Designing a nanobody against a BLUF domain protein from Lacimicrobium

The chemical problem at this site was a mixed surface: a short stretch of proline, valine and glycine, with charged side chains around it and backbone groups available for hydrogen bonding. A binder had to cover the nonpolar part without leaving the polar groups short of partners. The target was a BLUF domain-containing protein from Lacimicrobium, possibly just one domain of it, and the binder was a nanobody. Every structure and every effect on binding here was predicted by computation, not measured.

Target sequence: MTQQRLYQLIYISDATGPVTQTILDDIAIQAKIYNAGVQITGRLLATDKHFIQVLEGGKGEVEALMGKISEDKRHHNLRILSRGPVVGREFSQWSMGVKGYLDEQEQQDMIQILNMYGANHSYSEEQVEALYFLIQKA

Starting nanobody: QVQLVESGGGLVQAGGSLRLSCAASRSTVPLYIMGWYRQAPGKQRELVADINSGGSTYYADSVKGRFTIARDNAKNTAYLQMNSLKPEDTAVYYCNAVPSGLDREELWGQGTQVTVSS

In silico complex, binder last:
Amino acid sequence: MTQQRLYQLIYISDATGPVTQTILDDIAIQAKIYNAGVQITGRLLATDKHFIQVLEGGKGEVEALMGKISEDKRHHNLRILSRGPVVGREFSQWSMGVKGYLDEQEQQDMIQILNMYGANHSYSEEQVEALYFLIQKA
Amino acid sequence: QVQLVESGGGLVQAGGSLRLSCAASRSTVPLYIMGWYRQAPGKQRELVADINSGGSTYYADSVKGRFTIARDNAKNTAYLQMNSLKPEDTAVYYCNAVPSGLDREELWGQGTQVTVSS
């Protein structure tokens, strides 16, 4: 079966330990290599406590990558907020755009917002839509 | 729960036009994506065109400039205008829809035959 329709998945997870810029740099290198090889694009936002990621690509490729991500020891308590088909690729310029919100003073509003999302266990459609816009604009 | 009702298929001469319709009936569930796939004999099913609720579209390269997808959100209906039809467009065309929500799964119609004679 040839599938051309794009699939998008959004998750939040809790960091196992404090997220550092070194951790984010390592993730960015690994993700750019892997994601380019399987035509996955997306963004990863992080605070010191949470990872928040959107992935776009073929359904099989995105689900295979999620299998690898779910086994990564750097985080736990992974919650899929949204998944399914989408029209058009929204993050075409990045194999993975990584952005850390790790303790800069001008970032404190975004850190507070992202940590508020990370503290939840369930999310309404409106909350997920608002988070998606934040991921796009970040 | 949502049922997709396709219409507009048939036989047409090369160079002609057809308009496919797909109505989502028996439900008021908002549809995020509506569109069409097609499958010719001996070939894999391929995506032809999509449109989401905001009007963003996708077209397969083989149909760009000839096919136009549109939707009427008030009627939960999508339309595929197929112009300049070629014999290679001959296939069963399947309506496809994706309801709104956080876990979006595809729904399929039963298909309608489009045959383009030379």

Numbering runs sequentially along each chain, not by an antibody scheme. In the starting model, binder Y32, I33 and N52 lay against the target's P85 to V87 stretch. Binder D50 and E106 formed salt bridges with target R5, and N96 hydrogen-bonded to it. Binder CDR3 residues 102 to 104 ran along target S82 to P85. All mutations were in the binder, and each trial was built on and compared with the best design so far, the baseline.

Trial 1 was I33M in CDR1, and its predicted affinity was essentially unaltered. Isoleucine had covered target P85, V86 and V87, whereas methionine kept V87 and reached R5. Binder Y37 and L47 lost contact with target R5, and binder N52 with target V87. A flexible hydrophobic side chain seemed acceptable here but offered no advantage, so the baseline stayed.

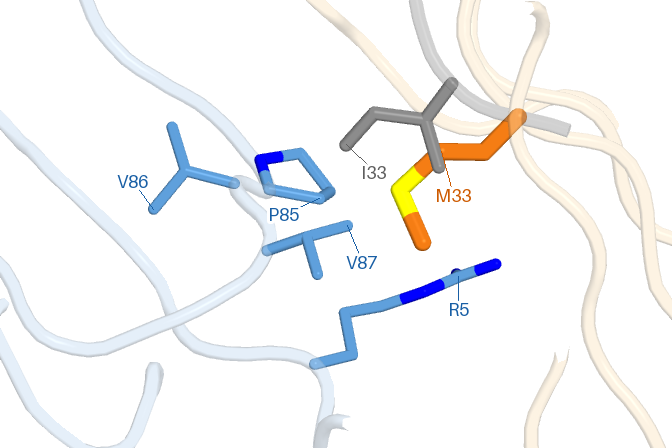
I33M beside target R5, P85, V86 and V87, with the old side chain gray, the new one orange and target residues blue. Dashes in these pictures mark polar contacts in a single prediction; the description keeps to bonds found in a majority of the models.

Trial 2 made G101N in CDR3, and predicted binding went down sharply. Glycine had only grazed target E125, and the variant could not be placed reliably, so contacts did not explain the loss. The loop may have needed glycine's small size or unusual backbone freedom.

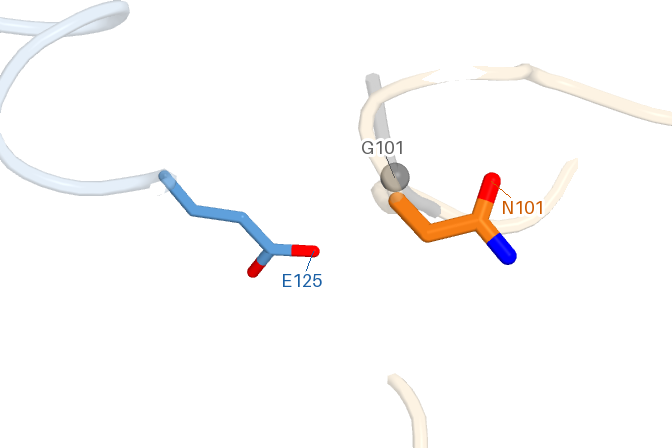
G101N near target E125.

In trial 3, computed binding strength for Y58D in CDR2 seemed higher than for the baseline. Tyrosine had only brushed target V87. Aspartate lightly touched target Q3 and V87, while framework residue L47 of the binder gained packing against that Q3. Removing the bulky ring may have let the framework settle closer. Y58D was carried forward.

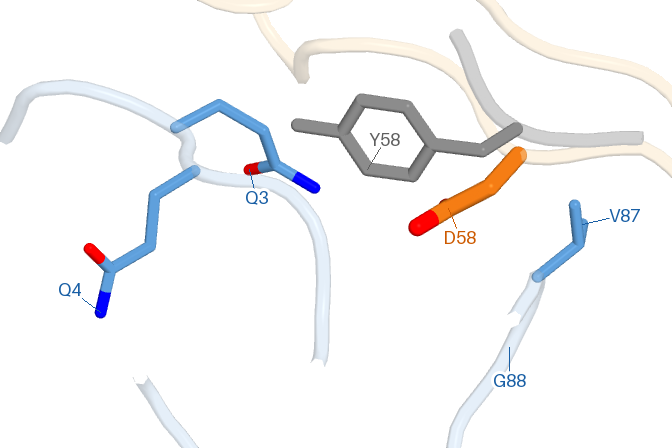
Y58D with target Q3, Q4, V87 and G88.

The predicted effect of L102Q in CDR3, trial 4, was weaker binding. Leucine had packed against target S82, E125 and V128, with a backbone hydrogen bond to S82. Glutamine kept the E125 and V128 packing and the backbone pairing with target R83, but traded the S82 contacts for hydrogen bonds to the target backbone at L81 and Y123. Those bonds probably did not repay the cost of pulling an amide out of water. Leucine stayed.

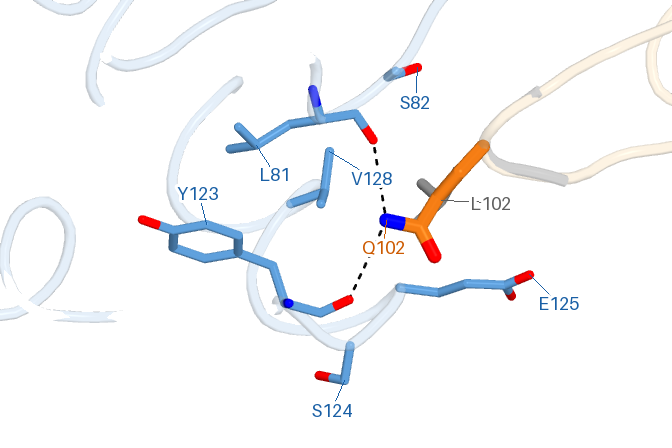
L102Q among target L81, S82, Y123, E125 and V128.

For trial 5, the modeled complex suggested that Y32F/N52I/S56T, across CDR1 and CDR2, hardly changed binding. F32 added target V87 to the V86 contact that tyrosine had made. However, I52 touched V87 more loosely than asparagine had, T56 lost serine's faint contact with it, and binder I33 came away from target P85 to V87. More hydrophobic side chains had not produced better overall packing, and the set was dropped.

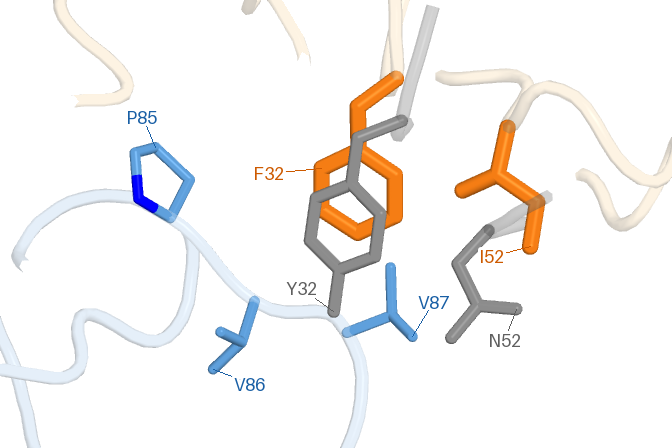
Y32F and N52I beside target P85, V86 and V87.

Trial 6 combined Y32W/S56R/R104F, one mutation in each CDR, and predicted affinity improved. Where serine had just skimmed target V87, R56 packed against it, hydrogen-bonded to the target backbone at V87 and R89, and formed a salt bridge with target E90. Arginine suits such a spot, with a nonpolar stem and a charged tip rich in hydrogen bond donors. F104 gave up the old arginine's hydrogen bonds to target S82 through P85 and lay against G84 and P85. W32 left target V86 and only brushed P85.

Elsewhere, binder D58 gained contact with target G88, while binder Y37 lost target R5 and binder L102 lost target S82. R56 looked the most plausible source of the gain, but it was not tested alone. All three mutations entered the baseline.

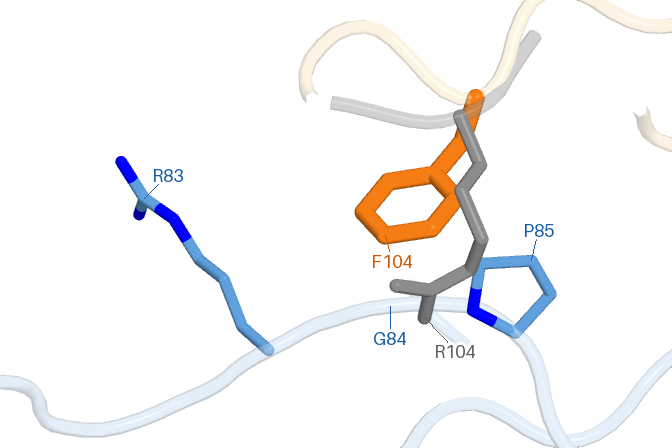
Overlay of R104F with target R83, G84 and P85.

Trial 7 made I33Y/N52W, and predicted binding fell steeply. In the baseline, I33 packed against target R5 and P85 to V87, and N52 against V87. No dependable pose emerged for the variant. Two large rings aimed at the same valine may have overcrowded it, though either could have been responsible.

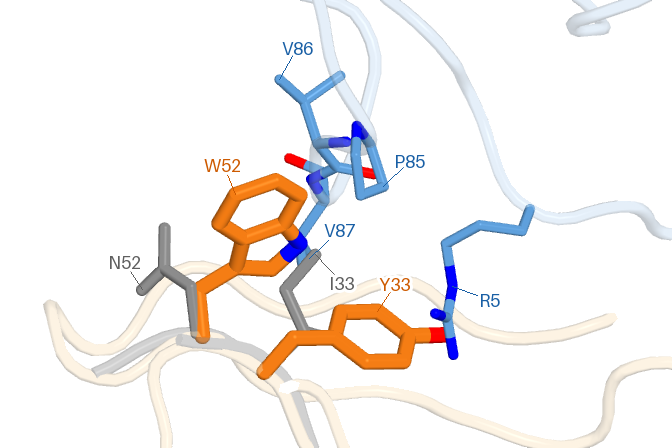
Overlay of I33Y and N52W with target R5, P85, V86 and V87.

In trial 8, modeled binding strength for L31I/G54D, in CDR1 and CDR2, seemed higher than for the baseline. Neither position held a lasting contact with the target before or after. The visible change was next to position 31, where binder W32 gained a hydrogen bond to the backbone of target P85. An indirect effect on loop shape was plausible, but the contacts could not say which mutation mattered. Both were kept.

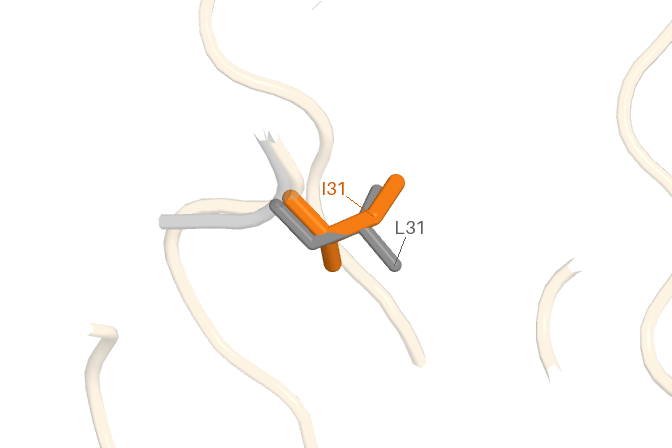
L31I, with no target residue near enough to draw.

The expected effect of I51L/R56F/F104R, trial 9, was that binding got weaker. Position 51 in CDR2 touched target V87 only lightly with either residue. F56 merely grazed V87, without arginine's backbone hydrogen bonds or its salt bridge to target E90. R104 recovered its hydrogen bonds along target S82 to P85.

Binder W32 traded its bond to target P85 for packing on V86, and binder Y37 and V98 picked up target R5 and P85, respectively. Binder I33 lost target R5, and binder D58 lost target G88. The result fitted the idea that arginine was worth more at 56 than at 104, without isolating either. The baseline stayed.

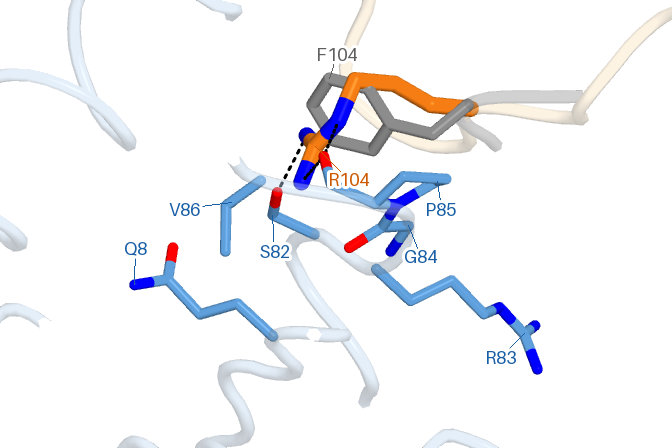
Overlay of F104R with target Q8 and S82 through V86.

For trial 10, the modeling suggested that D50Q in CDR2 greatly loosened binding. Aspartate had formed a salt bridge with target R5 and packed against V87, and the variant had no trustworthy pose. Glutamine is longer and neutral, so it could not offset the arginine's charge. Because this was a lone mutation, it was good evidence that D50 mattered in the model.

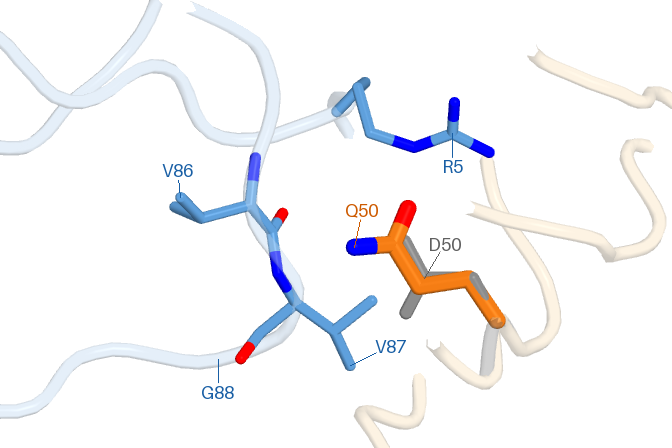
Overlay of D50Q with target R5, V86, V87 and G88.

Trial 11 was V29T/P99L, in CDR1 and CDR3, and predicted affinity was about the same. Neither position engaged the target consistently with the old or new residue, which probably explained the tolerance. The pair was not kept.

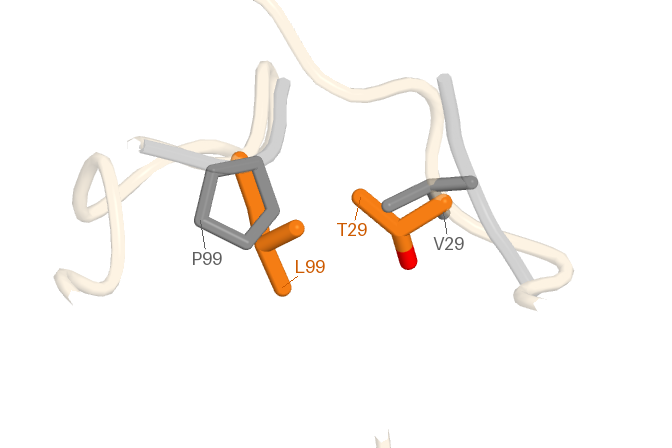
V29T and P99L, with no target residue close enough to show.

Trial 12 made W32Y/D58I/D103N, and expected binding went down a long way. W32 had bonded to the backbone of target P85, and D58 had rested against target G88. D103 in CDR3, initially salt-bridged to target R83, no longer had a stable contact in the baseline. The variant could not be placed with confidence. Tyrosine had served at 32 earlier, so losing the two negative charges was a possible cause, but an unproven one.

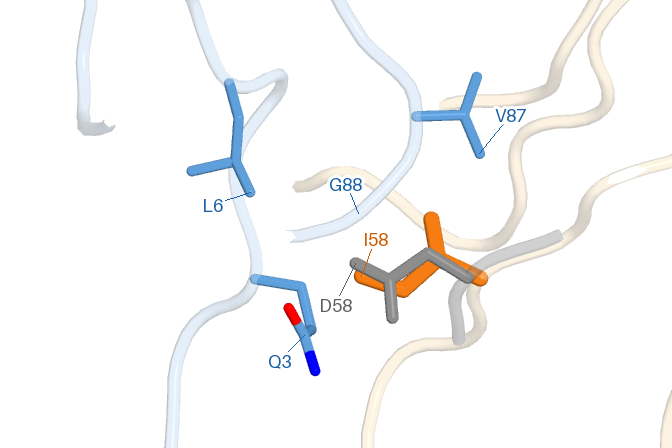
D58I with target Q3, L6, V87 and G88.

In trial 13, computed binding strength for W32Y/I33L/R56S seemed far lower than for the baseline. The set removed the tryptophan that bonded to target P85, reshaped the side chain covering target R5 and P85 to V87, and took away the arginine that reached target R89 and E90. No reliable pose remained. Y32 and S56 were both starting residues, but here they came with L33 and without R104, so the cause could not be narrowed down.

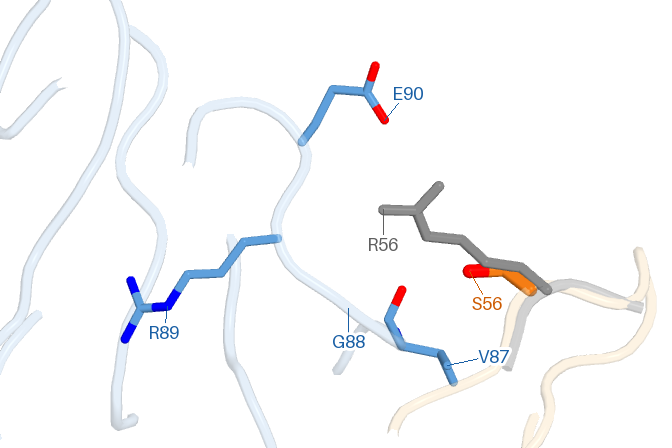
Overlay of R56S with target V87, G88, R89 and E90.

The predicted effect of V29T alone, trial 14, was binding neither stronger nor weaker. Threonine is close to valine in shape, and neither stayed in touch with the target. This agreed with trial 11, and the baseline was retained.

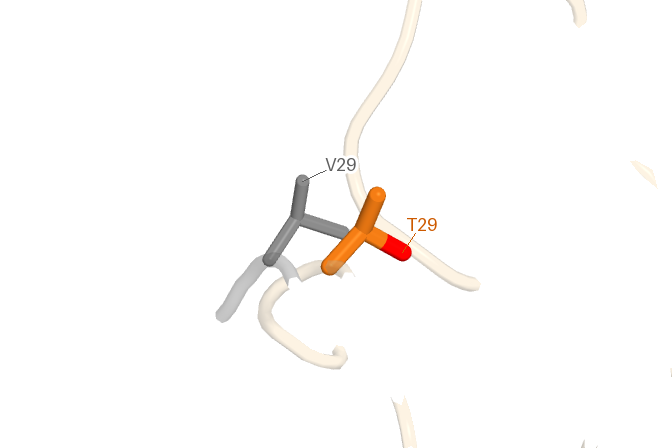
V29T, with no target residue within drawing range.

For trial 15, the modeling suggested that I33E/N52G/T57S loosened binding severely. I33 and N52 had both packed against target V87, which T57 in CDR2 only skimmed. The variant's placement was too uncertain to read contacts from. Although target R5 was nearby, glutamate would have put a charge against proline and valines, while glycine removed a packing side chain. Either could have hurt.

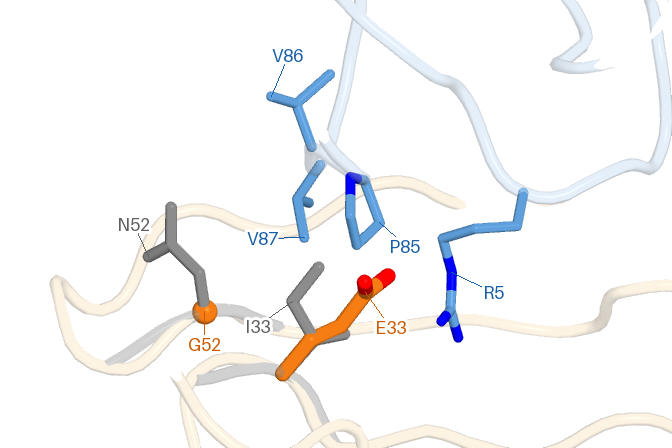
Overlay of I33E and N52G with target R5, P85, V86 and V87.

Trial 16 was D50Y/R56K/F104W, and predicted affinity was badly compromised. D50 had paired with target R5, R56 with target E90 and the nearby backbone, and F104 had covered target G84 and P85. No credible pose was found. Given trial 10, losing D50 might have been enough, so this said little about lysine at 56 or tryptophan at 104.

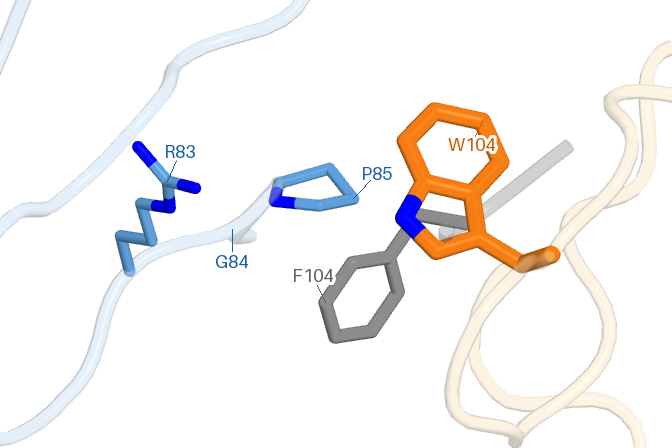
Overlay of F104W with target R83, G84 and P85.

The best design overall came from trial 8 and carried L31I/Y32W/G54D/S56R/Y58D/R104F. Its predicted binding was far better than that of the start, although the modeled interface was only moderately confident.

Final nanobody: QVQLVESGGGLVQAGGSLRLSCAASRSTVPIWIMGWYRQAPGKQRELVADINSDGRTDYADSVKGRFTIARDNAKNTAYLQMNSLKPEDTAVYYCNAVPSGLDFEELWGQGTQVTVSS

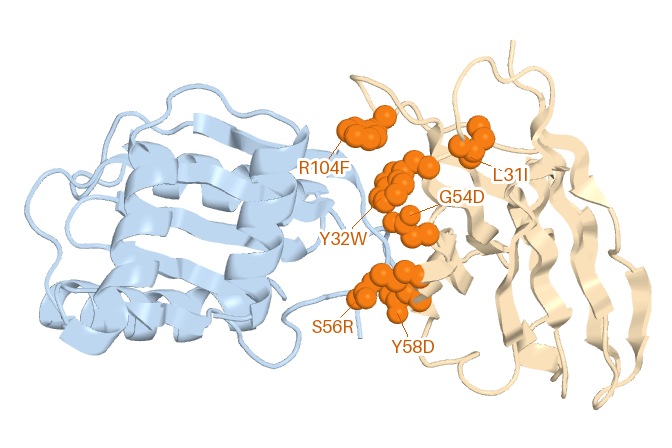
The whole final complex, with the target pale blue, the binder pale orange and side chains that differ from the start as orange spheres.

The predictions favored a binder that met target R5 with aspartate at 50, supported by a hydrogen bond from N96, and covered target P85 to V87 with a medium-sized hydrophobic residue at 33, alongside N52. They favored aspartate over tyrosine at 58, with binder L47 and A60 lying against target Q3. As a set, they favored arginine at 56 for target E90 and the adjacent backbone, phenylalanine at 104 over target G84 and P85, and tryptophan at 32 near the P85 backbone. I31 and D54 helped as a pair without directly engaging the target.

The clearest things to avoid, according to the predictions, were neutralizing binder D50, replacing G101 with asparagine, and making L102 polar. On the weaker evidence of combined mutations, they also disfavored giving up R56, crowding 33 and 52 with aromatic rings, or pairing a charge at 33 with glycine at 52.